Side-chain preferences of a minibinder against a HEPN domain-containing protein

The surface covered by the binder was a largely helical face of a HEPN domain-containing protein from Pseudomonadota, together with a loop near the end of the chain. It mixed exposed hydrophobic side chains with charged ones. The binder, a 90-residue miniprotein, lay against it mainly through its third helix. All structures and effects described here were predicted, and none came from a binding measurement.

Target sequence: MTADSTPKHEIATELLEWAIHAFLSGSAYYSALHLAGAAEEIFAVYLRAPEHNLTPSVKSFTEGFLRISQPADDVERVKLEKWVIDRMNAPRNSVKHKKGHQDNFVEFNAEEESAEVINRAISNYFQLLGRLPLRILASIADFDAVRRVPCE

Starting binder sequence: MSLEEIIEEFRERLEELQKKVGEADSIEAFKELIKEIKELFKELKEEIKEIEEEMDEDDEEINEEFRILQQLIFRLKYLFYFINLIIKMA

Co-folded model of the target and the binder:
Amino acid sequence: MTADSTPKHEIATELLEWAIHAFLSGSAYYSALHLAGAAEEIFAVYLRAPEHNLTPSVKSFTEGFLRISQPADDVERVKLEKWVIDRMNAPRNSVKHKKGHQDNFVEFNAEEESAEVINRAISNYFQLLGRLPLRILASIADFDAVRRVPCE
Amino acid sequence: MSLEEIIEEFRERLEELQKKVGEADSIEAFKELIKEIKELFKELKEEIKEIEEEMDEDDEEINEEFRILQQLIFRLKYLFYFINLIIKMA
Repeated sequence: MTADSTPKHEIATELLEWAIHAFLSGSAYYSALHLAGAAEEIFAVYLRAPEHNLTPSVKSFTEGFLRISQPADDVERVKLEKWVIDRMNAPRNSVKHKKGHQDNFVEFNAEEESAEVINRAISNYFQLLGRLPLRILASIADFDAVRRVPCE
Repeated sequence: MSLEEIIEEFRERLEELQKKVGEADSIEAFKELIKEIKELFKELKEEIKEIEEEMDEDDEEINEEFRILQQLIFRLKYLFYFINLIIKMA
């Protein structure tokens, strides 16, 4: 075993921390979006592991949406499920890839979309806190202070 | 109640709320949960304010407990946003 073995949950935590720093800089929202997306996904795989058997934020959202949309049959359900997942992941995927010659621009609000993905990553992180040896991210408080929600 | 007891009470109420969100199957159920989230948020903020007014802010143990409460606030805010987004998209 080499001394350079690093748990992936430590990598995800670093990615999330730097996603928050990039967001707070006010000028690196696409970086924030990319880093947070990577952290979200790594944490999601940990959540689905048999020893935790927990539900990642994106899956919880999709299932809740499907329950109230009440698709008429399995075909419609699969289409709607794909639509929701694609809608939630489209901003993250679009800054990672250029899908052919016509895909030249992104047309979403980078600040809002990066904040959304950071929120999902933090939600996954909190579900794992106390289950994995995750370090405390002081920057989450700084992010919360900047991202006010209507219930305040 | 002690700060530790307050944290445990709010943690349990948040977990119960998360379970209800995971089971909700109508817009009306989600709207009712929004009301519950707002009530819990107000109670949590009031408890934090009362404790802060009576505390020495240099106490490291109390600072850790307040950090935990801030995490609970964040989780509650996220749940509020989560539900409103579901309703908006539906």

Each trial made one substitution in the current lead, the best binder so far, which at first was the starting design.

The first trial changed A to M at position 90, the binder's last residue, where alanine rested against target I68. The substitution appeared favorable to predicted binding, and the variant became the current lead. Methionine kept that contact and reached target F65 and S69, while binder I86 shifted from I68 to F65. A longer, flexible side chain probably covered more of this hydrophobic patch.

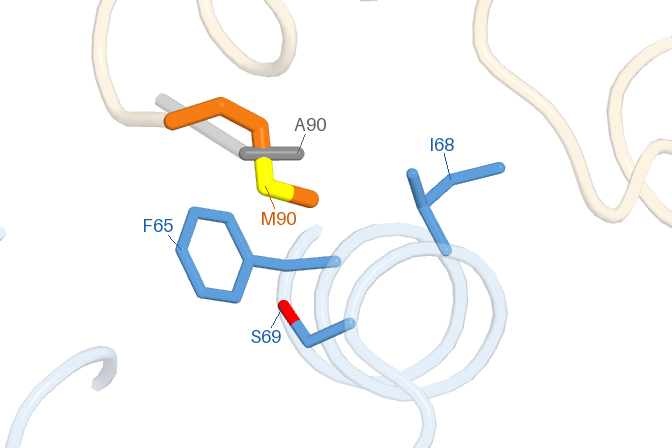
A to M at position 90, with the old side chain gray, the new one orange and target F65, I68 and S69 blue. Each close-up shows one of several predicted models, with close polar atoms joined by dashes; the text counts only contacts that most of the models share.

Trial 2 changed K to R at position 42 in the second helix, where lysine had no lasting contact with the target. Next to the current lead, the variant was predicted to bind about equally well, and it was not kept. Arginine found no steady partner either, so the exchange of positive residues probably left the interface alone.

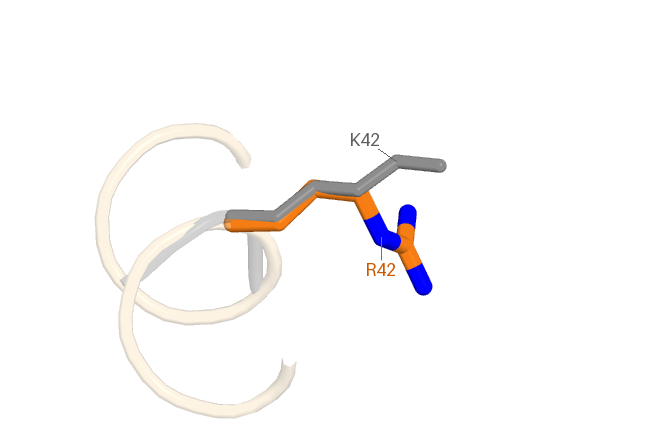
K to R at position 42, with no target residue near enough to draw.

Trial 3 changed M to F at position 90, where methionine lay against target F65, I68 and S69. As a result, predicted affinity fell sharply. Phenylalanine touched the same residues, but binder I86 lost target F65, and binder K77 lost a hydrogen bond and a salt bridge farther away. The rigid ring may have fitted less easily than methionine and shifted the helix.

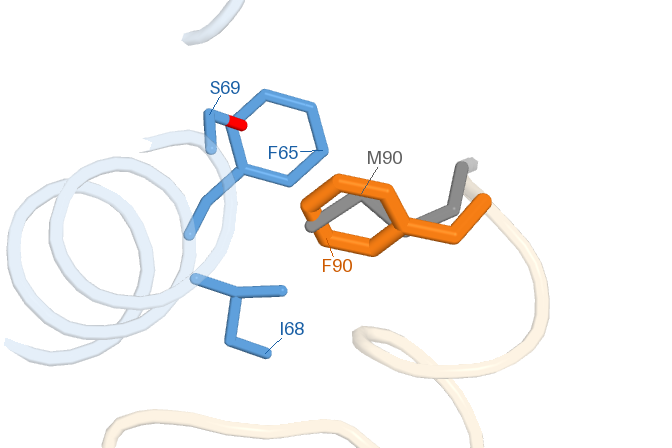
M to F at position 90, beside target F65, I68 and S69.

Trial 4 changed F to M at position 82 in the third helix, where the ring sat against target S60 and F61. The modelled complex bound less tightly than that of the current lead. Methionine kept both neighbors, although binder K77 lost its hydrogen bond to the backbone of target D144. A flat ring may have suited the surface by F61 better than a flexible chain.

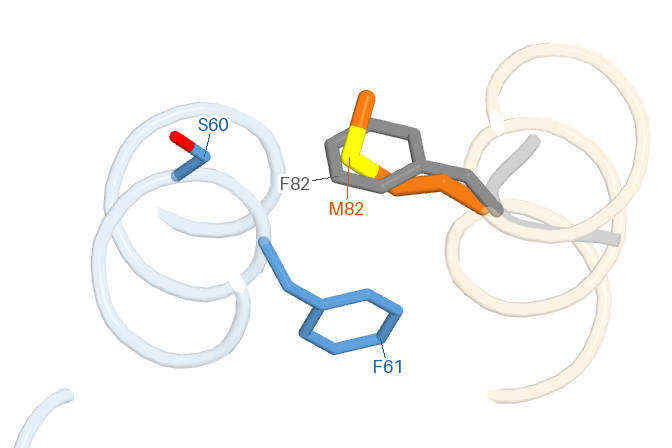
F to M at position 82, beside target S60 and F61.

Trial 5 changed L to V at position 85, a third-helix residue in contact with target F61. The prediction was neutral: binding held roughly steady, and leucine stayed. Valine still touched F61, which gained binder Y78 and Y81 as neighbors but lost binder M89. These rearrangements may have offset one another.

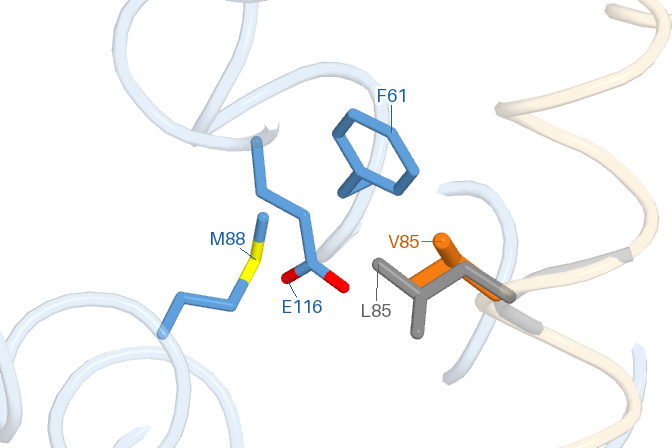
L to V at position 85, near target F61, M88 and E116.

Trial 6 changed the same leucine against target F61, this time L to N at position 85. It seemed that the substitution favored binding in the model, and it was carried forward. Asparagine retained the F61 contact and added a hydrogen bond to target E116, while binder Y81 and M89 gained target R147 and V84, respectively. The amide probably helped by donating to a carboxylate, which neither leucine nor valine could do.

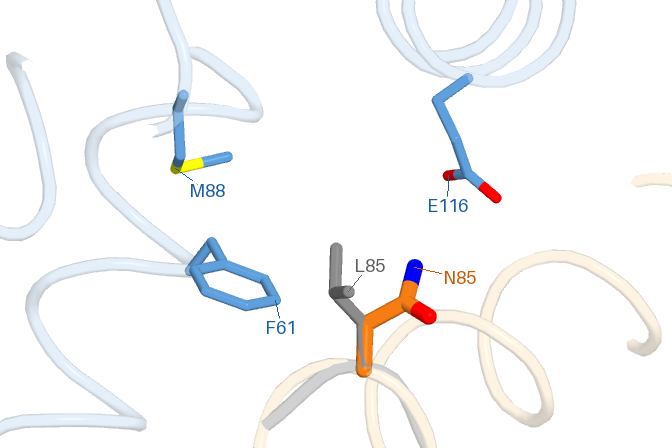
L to N at position 85, near target F61, M88 and E116.

Trial 7 changed I to R at position 27 in the second helix, where isoleucine only grazed target I68. The variant was expected to bind about as well as the current lead and was set aside. Arginine made similarly faint contact, suggesting that this edge position had room for a charge but gained nothing from it.

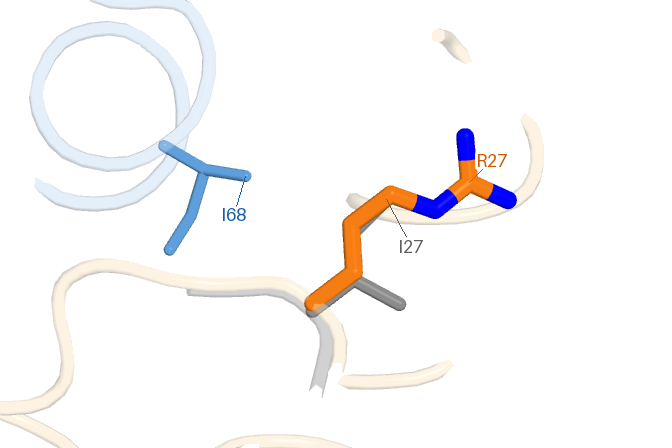
I to R at position 27, near target I68.

Trial 8 changed F to E at position 74 in the third helix, where the ring nestled among target N119, I122, F126 and D144. Computed affinity decreased greatly as a result. Glutamate touched target F126 and I140 and brought its negative charge close to D144, while binder K77 lost both hydrogen bonds to the target backbone. Charge repulsion probably compounded the loss of aromatic packing.

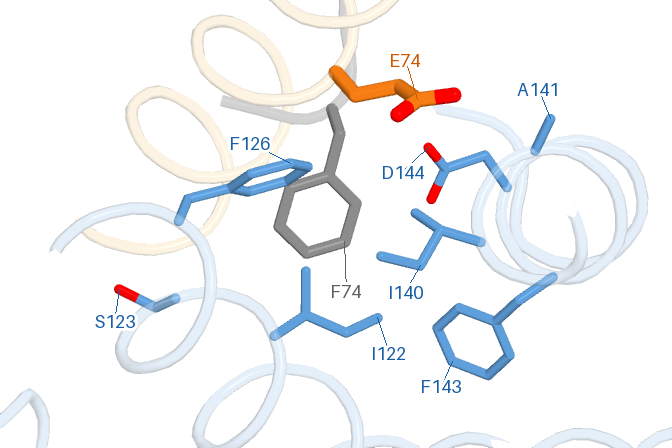
F to E at position 74, among target I122, F126, I140 and D144.

Trial 9 changed F to Q at position 74, replacing the same ring between target N119, I122, F126 and D144. The complex was predicted to be less tight than that of the current lead. Glutamine touched only D144, and binder K77 lost its salt bridge to that residue. The smaller penalty than with glutamate fitted the absence of repulsion, but removing the ring evidently had a cost of its own.

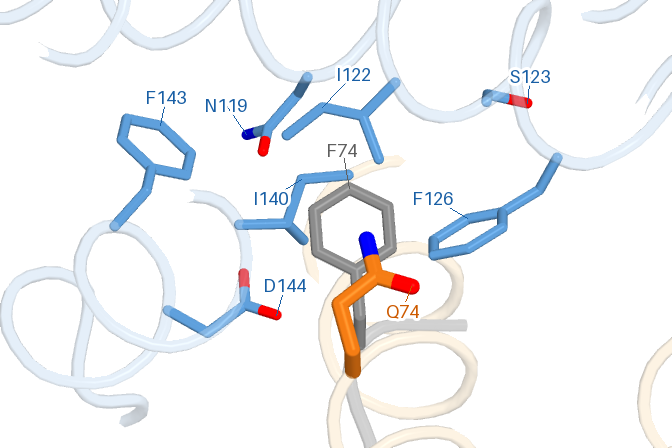
F to Q at position 74, among target N119, I122, F126 and D144.

Trial 10 changed F to M at position 80, where the third helix met target V149 and P150 in the terminal loop. Here the model gave a decline: binding deteriorated relative to the current lead. Methionine kept only P150, and binder K77 and Y81 lost contacts with target R147. The broad ring may have steadied the loop for these neighboring interactions.

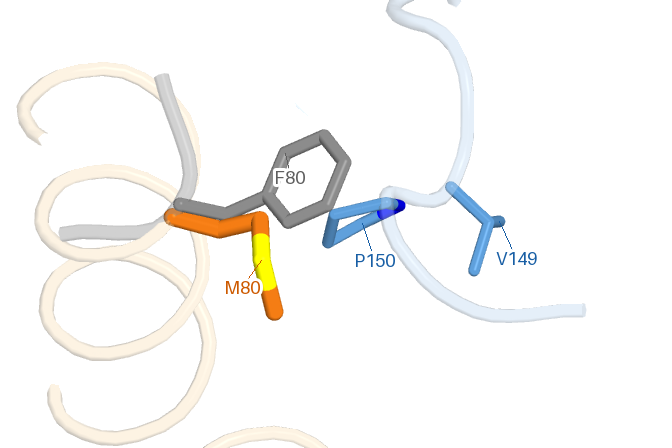
F to M at position 80, beside target V149 and P150.

Trial 11 changed F to L at position 82, where phenylalanine covered target S60 and F61. The substitution appeared strongly unfavorable to predicted binding. Leucine touched both residues, and contacts elsewhere were both gained and lost, which did not explain the size of the drop. Together with methionine, it suggested that hydrophobicity alone was insufficient here.

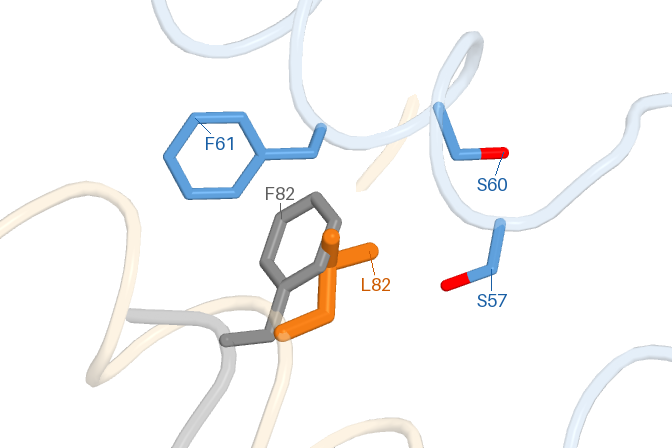
F to L at position 82, near target S57, S60 and F61.

Trial 12 changed G to Y at position 22 in the first helix, where glycine made a backbone hydrogen bond to target R67. Next to the current lead, the variant bound better in the prediction, and it took over. Tyrosine preserved that bond and reached target S60, and binder I27 settled against target I68. The added packing apparently outweighed the loss of backbone bonds from binder V21 and A24 to R67.

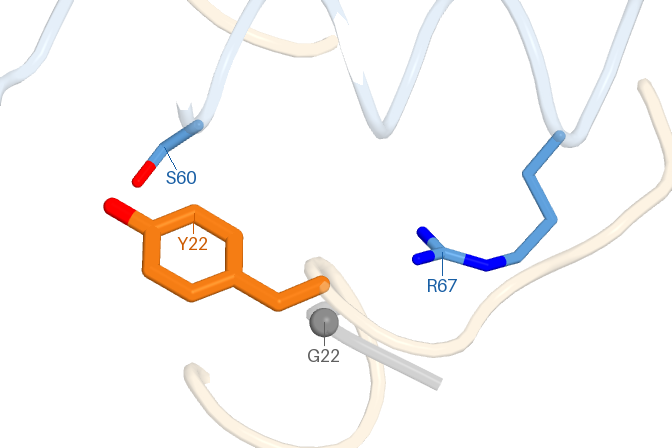
G to Y at position 22, beside target S60 and R67.

Trial 13 changed F to H at position 82, again replacing the ring against target S60 and F61. Predicted affinity approximately held, and phenylalanine was retained. Histidine touched only F61, yet was tolerated where methionine and leucine had not been. This pointed to a preference for a flat aromatic ring, although those two were tried in earlier leads.

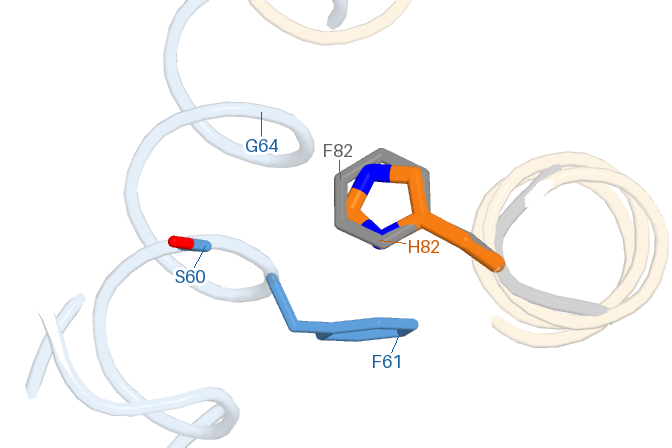
F to H at position 82, near target S60, F61 and G64.

Trial 14 changed F to L at position 74, in the pocket of target N119, I122, F126 and D144. The resulting complex was computed to bind far less tightly than that of the current lead. Leucine kept F126 and D144 and reached I140, but lost N119 and I122. All three replacements had lost those two contacts, so the pocket probably needed the ring's size and shape. The contacts did not explain why leucine cost more than glutamine.

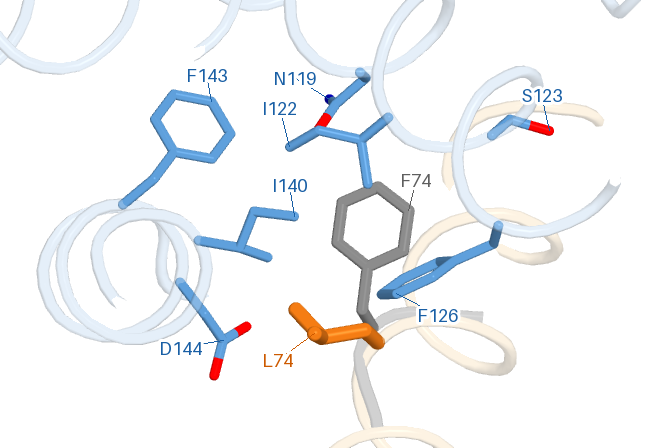
F to L at position 74, among target N119, I122, F126, I140 and D144.

Trial 15 changed Y to F at position 78 in the third helix, where tyrosine lay on target N119 and S123 and hydrogen-bonded to target S57. The model showed little change: binding held steady, and tyrosine stayed. Phenylalanine kept the packing without the hydrogen bond, suggesting that the hydroxyl contributed little.

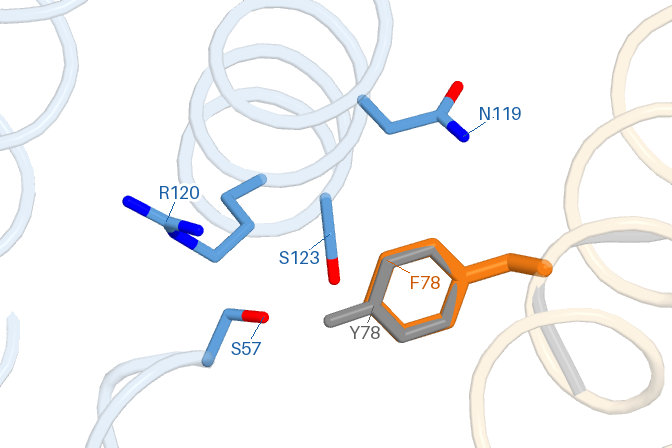
Y to F at position 78, near target S57, N119, R120 and S123.

The best design overall came from trial 12 and carried A to M at position 90, L to N at position 85 and G to Y at position 22. It was predicted to bind far better than the starting design, with a confidently modelled interface.

Final binder sequence: MSLEEIIEEFRERLEELQKKVYEADSIEAFKELIKEIKELFKELKEEIKEIEEEMDEDDEEINEEFRILQQLIFRLKYLFYFINNIIKMM

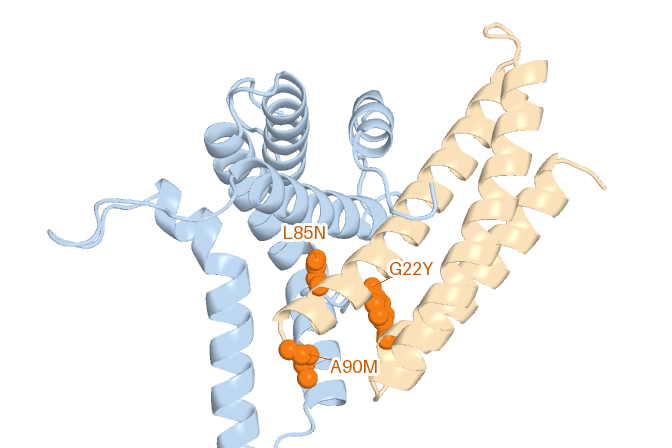
The whole final complex, with the target pale blue, the binder pale orange and side chains that differ from the start as orange spheres.

The predictions favored an interface carried by aromatic rings on the binder's third helix: phenylalanine at 74 against target I122 and F126, phenylalanine at 80 against target V149 and P150, and phenylalanine or histidine at 82 against target F61. Tyrosine and phenylalanine served about equally at 78. Around this core, they favored asparagine at 85 to bond with target E116, flexible methionine at 90 over target F65 and I68, and tyrosine at 22 against target S60. Binder K77, Y81, I86 and M89 also lined the interface but were never varied, while positions 27 and 42 were indifferent to arginine. The changes to avoid, by these predictions, were non-aromatic replacements at 74, 80 and 82, a negative charge beside target D144, and a bulky, rigid ring at 90.